A surface of leucine, methionine and alanine offers a binder plenty to bury but few polar groups to fix its orientation. That was the problem posed by this site on valine--tRNA ligase from Hymenobacter: a largely hydrophobic helical patch, with an arginine, a lysine and neighbouring loops supplying some polar character.

The target sequence, possibly a single domain of the enzyme: MPFITEEIWHELKERGPKEYACVAAWPKPQPVADAPALLARMAQALEVVGGVRTIRNQKGLGPNKPLTLAAKTTDATLQTLLADYGGIIRKLAALTDISVVEAAPAAAVGFVAGGAEFFVPLEGQIDLGAEKERLTKELEYAQGFRDSVSKKLSNEKFVANAKPELVERERQKLADAEAQIAALDQQLAGL

The starting design, a two-helix minibinder of 65 residues: SEEERAEKMKAEYEMLVQNNASQLANFEKYLKDSPDDDPEKDERLFKRLMKNMKDSFERFFEAFA

Predicted structure:
């Protein structure tokens, strides 16, 4: 175990001797269904934490600045995750509250995690002028990239002569760039 | 018997899952009791807990390979 983890293990419980002895005595195991469920839920919690961290980084917010999180979901499994892991998610993502909502909150930035939409309300938390400028620069970059890929795909010699997998890769780049442009347009409109 | 071995394996696996779930609950208690406001450190500790759990399940299966 890593030495930091050992400090926490020492404080948490004395599981070492009993767990070690149990593992050494066990016959061959049955399927791993229960283990994937526990680990999958922990991974989902980390995905939510990571989404919030990404927004903090994009908006220049410090790691300890209190934020709130809204989940727009009807998925009962996800709602159970948020209830069961709420204390962990709040602490790891520096959130004062996690709620389930029917509609996106005003002045919020969204992300997707676990197949559901999450929103971080940022009213009064950011310089809207600076955010608008940042998003405008990102939009200009994405449009330039889209134009470059589009020009390449308009070259009949390239499309006819390049390997099919290369042409398809360029088509995927175009689709991704157009999706990014649409998302940036929506974000700018919501300011 | 083979049935007795299978039931023992299931019981021990369920105990391992329960022990790891208890470690997660203890980690949550640590977070509540800790005065430390370092979310990035706490996230790293959570990832290490998750890795240790993965390793404990892997050892369980290796013991019976």
């Amino acid at each position: 175990m890593p030495f930091i983890t050992e400090e926490i293990w020492h404080e948490l419980k004395e599981r070492g001797p009993k767990e070690y002895a149990c593992v050494a005595a066990w016959p061959k195991p049955q399927p791993v269904a229960d283990a994937p469920a526990l680990l999958a839920r922990m991974a989902q919690a980390l995905e939510v934490v990571g989404g919030v961290r990404t927004i903090r980084n994009q908006k220049g917010l410090g790691p300890n600045k209190p934020l709130t999180l809204a989940a727009k979901t009807t998925d009962a499994t996800l709602q159970t995750l948020l209830a069961d892991y709420g204390g962990i998610i709040r602490k790891l993502a520096a959130l004062t509250d996690i709620s389930v909502v029917e509609a996106a909150p005003a002045a919020a930035v969204g992300f997707v995690a676990g197949g559901a939409e999450f929103f971080v309300p940022l009213e009064g938390q950011i310089d809207l002028g600076a955010e608008k400028e940042r998003l405008t620069k990102e939009l200009e970059y994405a449009q330039g990239f889209r134009d470059s890929v589009s020009k390449k795909l308009s070259n009949e010699k390239f499309v006819a002569n390049a390997k099919p997998e290369l042409v398809e890769r360029e088509r995927q780049k175009l689709a991704d760039a157009e999706a990014q442009i649409a998302a940036l347009d929506q974000q700018l409109a919501g300011l | 018997s083979e049935e007795e071995r299978a039931e023992k394996m299931k019981a021990e696996y369920e105990m391992l899952v329960q022990n790891n779930a208890s470690q997660l609950a203890n980690f949550e208690k640590y977070l509540k009791d800790s005065p430390d406001d370092d979310p990035e450190k706490d996230e790293r500790l959570f990832k290490r807990l998750m890795k240790n759990m993965k390793d404990s399940f892997e050892r369980f299966f290796e013991a019976f390979a």

All structures and effects on binding were computed, and none was measured. A script chose each mutation and applied it to the best design so far, called the parent.

## Mutant 1: position 50

With tyrosine in place of Met50, on the binder's second helix, predicted affinity increased greatly. Methionine had rested against the target's Met42, Ala43 and Leu46, and tyrosine kept those partners while also reaching Leu39. The broad ring probably covered this hydrophobic stretch better than a slender, flexible chain could. The binder also shifted, bringing its Glu40, Asp42 and Glu43 against target Pro63, Leu92 and Val49, respectively. This mutant became the parent.

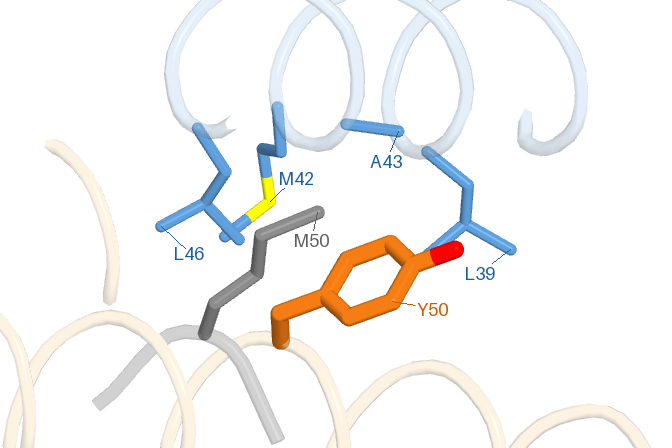
Tyrosine (orange) in place of binder Met50 (gray), with target Leu39, Met42, Ala43 and Leu46 in blue. Throughout, dashed lines are the polar contacts of just the one model drawn; only those that persist from model to model count as bonds in the text.

## Mutant 2: position 13

Phenylalanine in place of Tyr13, on the binder's first helix, decreased predicted affinity. Tyrosine had leaned on target Ala35 and hydrogen-bonded to its backbone, whereas phenylalanine found no lasting partner. As the binder moved, its Val17 also lost touch with target Ala33. The two side chains differ only by a hydroxyl, so that group probably tethered the ring to the target. Tyr13 was retained.

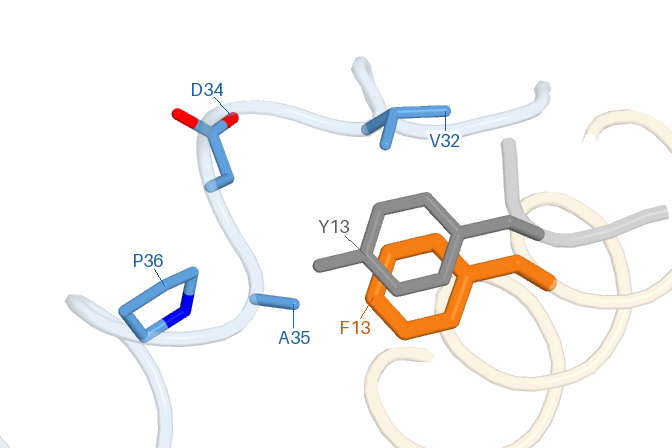
Phenylalanine in place of binder Tyr13, with target Val32, Asp34, Ala35 and Pro36.

## Mutant 3: position 45

When the binder carried proline in place of Leu45, predicted affinity decreased. Neither residue made a persistent contact with the target, but proline lacks an amide hydrogen and may have distorted the second helix. In the altered pose, binder Ser34 and Asp36 engaged target Lys91, while binder Val17, Pro39 and Glu40 came away from target Ala33, Leu92 and Pro63, respectively. The parent kept its leucine.

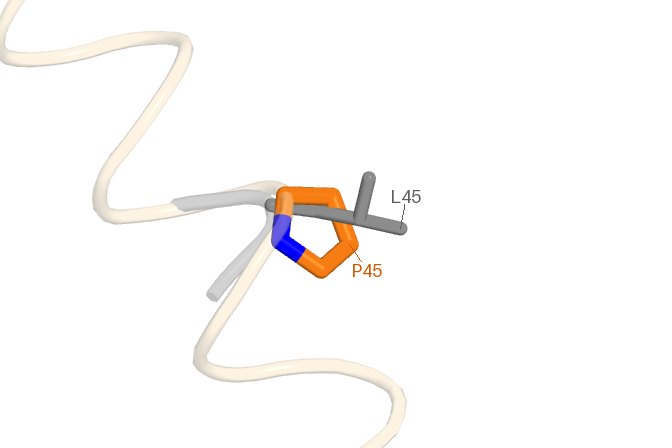
Proline in place of binder Leu45, with the parent superposed on the new pose and no target residue near enough to draw.

## Mutant 4: position 18

Isoleucine in place of Gln18, on the binder's first helix, left predicted affinity essentially unchanged. Glutamine had lain against target Pro29; after a shift in pose, isoleucine had no consistent contact. The Pro29 interaction thus seemed to be worth little, and the mutation was not adopted.

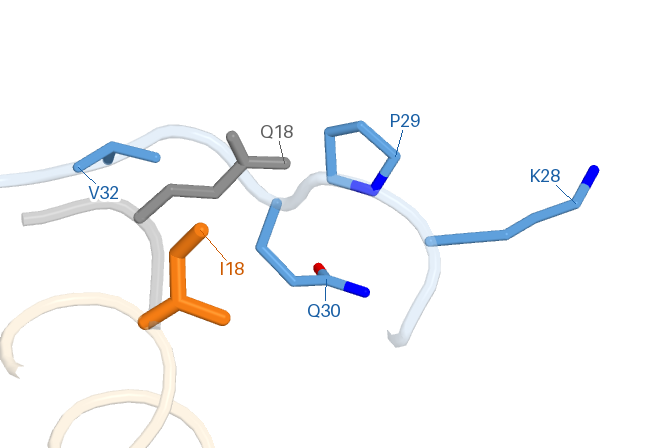
Isoleucine in place of binder Gln18, with target Lys28, Pro29, Gln30 and Val32.

## Mutant 5: position 18

Methionine in place of the binder's Gln18 made no appreciable difference to predicted affinity. The pose moved, and the contact with target Pro29 gave way to a glancing one with Gln30. Neither a branched nor a flexible hydrophobic chain had apparently found anything useful to bury here. Gln18 stayed.

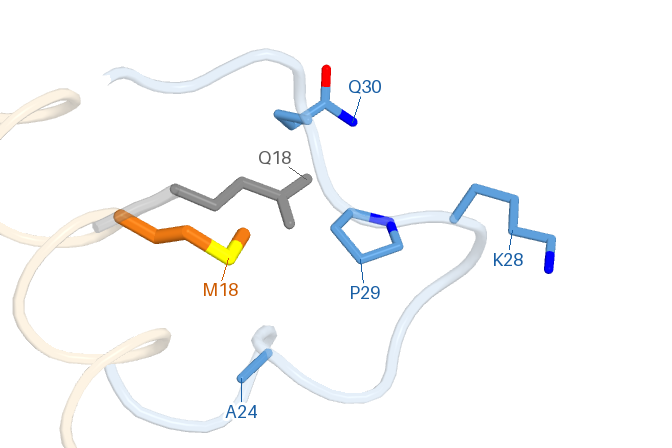
Methionine in place of binder Gln18, with target Ala24, Lys28, Pro29 and Gln30.

## Mutant 6: position 43

With aspartate in place of Glu43, on the binder's second helix, predicted affinity held about level. The shorter acid gave up glutamate's packing against target Val49 and Leu92 but preserved the salt bridge to Arg53. As the binder resettled, its Pro39 reached target Ala94 and its Val17 left Ala33. The result suggested that charge mattered more than length here. The parent kept glutamate.

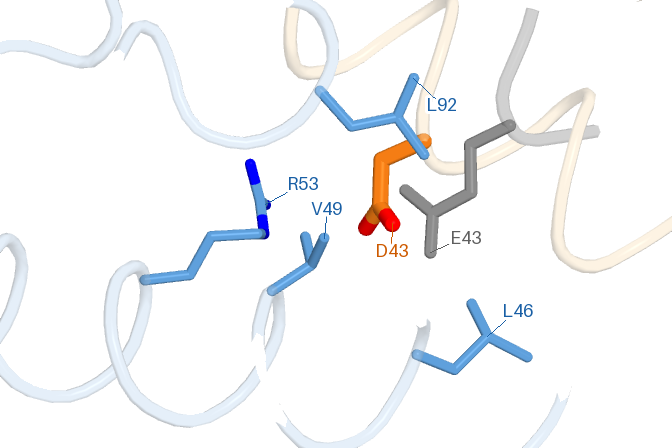
Aspartate in place of binder Glu43, with target Leu46, Val49, Arg53 and Leu92.

## Mutant 7: position 26

Aspartate in place of Asn26, on the binder's first helix, gave much the same predicted affinity as the parent. Asparagine had touched target Trp26, while the new residue formed a backbone hydrogen bond with target Arg15. The accompanying shift separated binder Val17 from target Ala33, and binder Glu43 from target Leu92. Gains and losses may have cancelled, and the mutation was set aside.

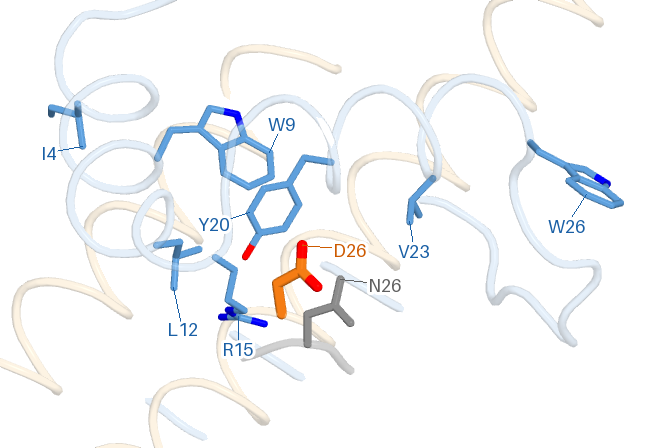
Aspartate in place of binder Asn26, with target residues including Arg15, Tyr20, Val23 and Trp26.

## Mutant 8: position 30

Phenylalanine in place of the binder's Tyr30 had no clear effect on predicted affinity. Neither ring, at this point on the first helix, engaged the target steadily, so the hydroxyl probably had no interface role to lose. In the shifted pose, binder Leu31 gained a backbone hydrogen bond to target Lys91, while binder Val17 and Asp42 parted from target Ala33 and Leu92. Tyr30 remained.

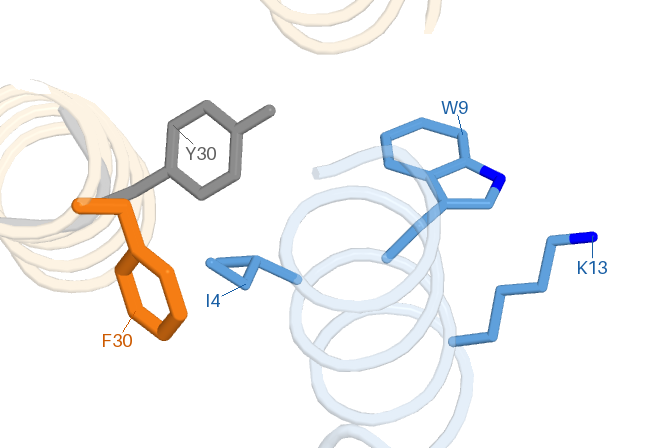
Phenylalanine in place of binder Tyr30, with target Ile4, Trp9 and Lys13.

## Mutant 9: position 21

Glutamine in place of Ala21, on the binder's first helix, increased predicted affinity. Alanine had only grazed target Leu38. With the pose adjusted, the longer glutamine also brushed Pro31, Val32 and Ala33 in the adjoining target loop. It may have helped fill a gap, although such light contacts did not fully explain the gain. This mutant, carrying Gln21 and Tyr50, became the parent.

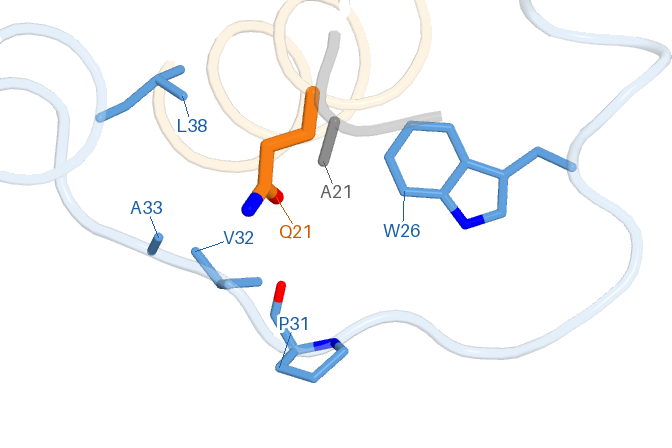
Glutamine in place of binder Ala21, with target Trp26, Pro31, Val32, Ala33 and Leu38.

## Mutant 10: position 53

Tyrosine in place of Met53, on the binder's second helix, caused a large decrease in predicted affinity. Methionine had sat against target Met42. The tyrosine lost that partner and lay instead against Ala35, Leu38 and Leu39, with the binder displaced. A rigid ring probably could not fit where the pliable methionine had, and its new contacts evidently did not compensate. Met53 was kept.

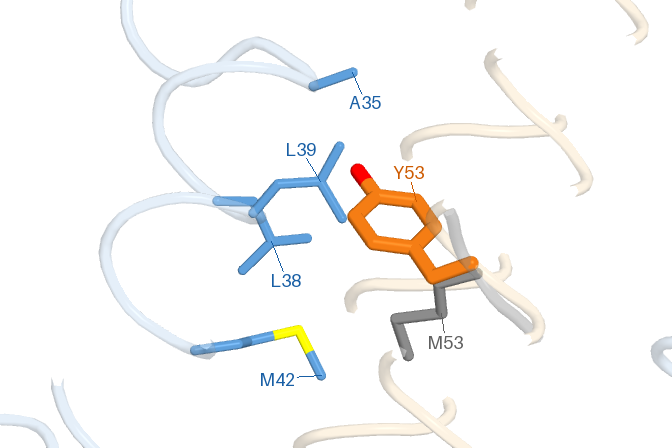
Tyrosine in place of binder Met53, with the parent overlaid on the new pose beside target Ala35, Leu38, Leu39 and Met42.

## Mutant 11: position 54

With arginine in place of the binder's Lys54, predicted affinity stayed about the same. Both side chains reached from the second helix to target Leu39, despite a change in pose. The contact probably depended on the aliphatic stem they share, leaving little for the guanidinium group to add. The parent was unchanged.

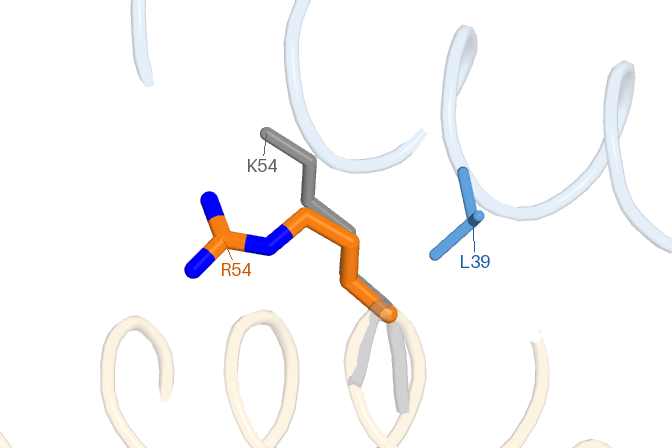
Arginine in place of binder Lys54, with the parent overlaid on the new pose beside target Leu39.

## Mutant 12: position 13

Phenylalanine in place of the binder's Tyr13, now tested alongside Gln21, again decreased predicted affinity. The packing and backbone hydrogen bond with target Ala35 both disappeared. This time the repositioned ring met target Trp26, as did binder Lys10, but that did not make up the loss. A decrease in both backgrounds strengthened the case for the hydroxyl as an anchor, and Tyr13 stayed.

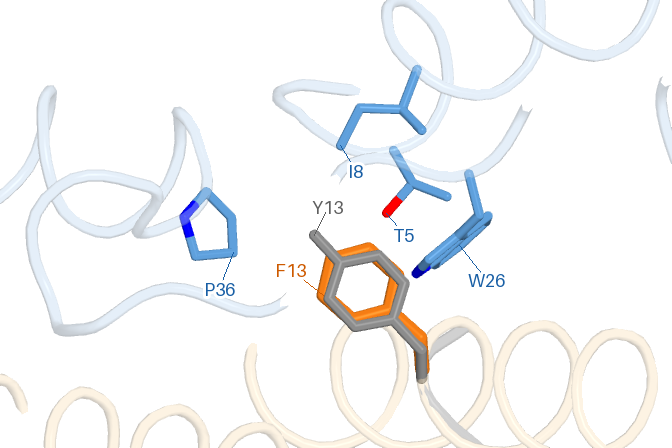
Phenylalanine in place of binder Tyr13, with the parent superposed on the new pose and target Thr5, Ile8, Trp26 and Pro36 drawn.

## Mutant 13: position 39

Lysine in place of Pro39, near the start of the binder's second helix, decreased predicted affinity sharply. Proline had nestled against target Asn64 and Leu92; lysine hydrogen-bonded to Asn64 and touched Ala94 instead of Leu92. In the shift, neighbouring binder Glu40 lost its salt bridge to target Arg53 and its packing against Arg53 and Pro63.

New contacts formed elsewhere, including a salt bridge from binder Asp36 to target Lys91, but were not enough. The compact, rigid proline probably both fitted the surface and held this end of the helix in position. It was retained.

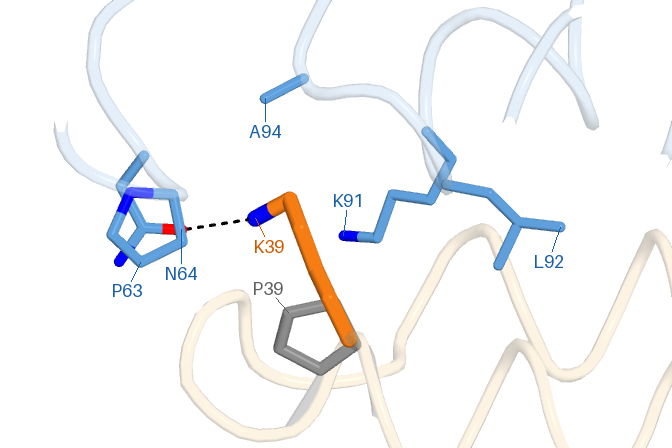
Lysine in place of binder Pro39, with the parent overlaid on the new pose near target Pro63, Asn64, Lys91, Leu92 and Ala94.

## Mutant 14: position 50

Phenylalanine in place of the binder's Tyr50 left predicted affinity roughly where it was. Although the pose moved, the ring still covered target Leu39, Met42, Ala43 and Leu46. The earlier gain over methionine therefore seemed to come from the aromatic ring, with the hydroxyl dispensable on this nonpolar surface. The parent kept Tyr50.

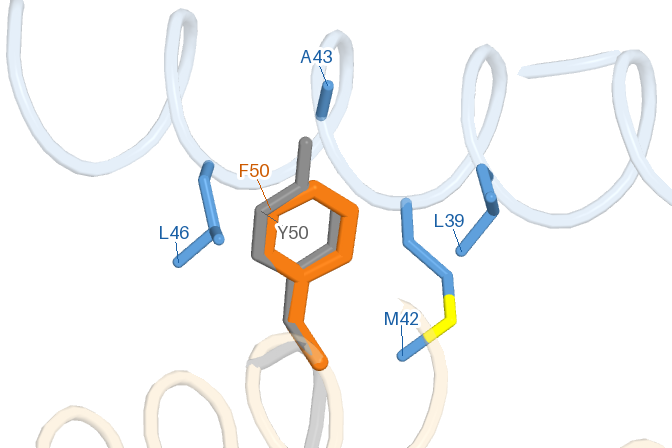
Phenylalanine in place of binder Tyr50, with the parent superposed on the new pose beside target Leu39, Met42, Ala43 and Leu46.

## Mutant 15: position 43

With methionine in place of the binder's Glu43, predicted affinity decreased. Methionine lay against target Leu46, Val49 and Arg53, but lost Leu92 and could not form the salt bridge to Arg53. The shifted binder gained hydrophobic contacts through its Phe27, Phe46 and Met53, while its Glu40 and Asp42 lost packing. Since aspartate had been tolerated here, the missing negative charge was the likeliest cause. Glu43 stayed.

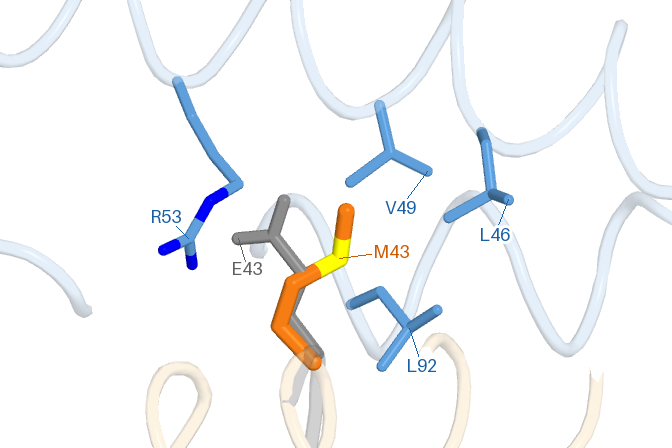
Methionine in place of binder Glu43, with the parent overlaid on the new pose near target Leu46, Val49, Arg53 and Leu92.

## What the predictions favoured

The best design carried tyrosine in place of Met50 and glutamine in place of Ala21. Its predicted affinity was far higher than that of the starting design, and its interface was modelled with confidence.

Its sequence: SEEERAEKMKAEYEMLVQNNQSQLANFEKYLKDSPDDDPEKDERLFKRLYKNMKDSFERFFEAFA

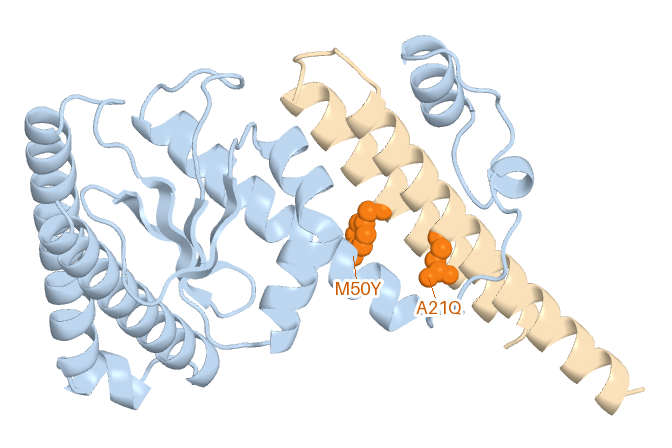
The final complex, with the target in pale blue, the binder in pale orange, and binder Gln21 and Tyr50 as orange spheres.

The predictions favoured a hydrophobic face on the binder's second helix, where Phe46, Leu49, Tyr50, Met53 and Phe57 covered the target helix bearing Leu39, Met42 and Leu46. Position 50 did best with an aromatic ring, with or without a hydroxyl, whereas position 53 strongly preferred flexible methionine to tyrosine. Binder Leu24, Phe27, Glu28 and Leu31 covered the target's Tyr85, Ile88, Lys91 and Leu92, though their preferences went untested.

Around that core, the models favoured specific anchors on the binder: tyrosine at 13 to hydrogen-bond with the backbone of target Ala35, an acid at 43 to pair with target Arg53, and proline at 39 against target Asn64 and Leu92, with Glu40 also reaching Arg53. Glutamine at 21, extending towards the target loop, was preferred to alanine. The substitutions tried at binder positions 18, 26, 30 and 54 offered no clear gain. The changes to avoid, by these predictions, were removing the hydroxyl at 13 or the charge at 43, and introducing lysine at 39, tyrosine at 53 or a helix-breaking proline at 45.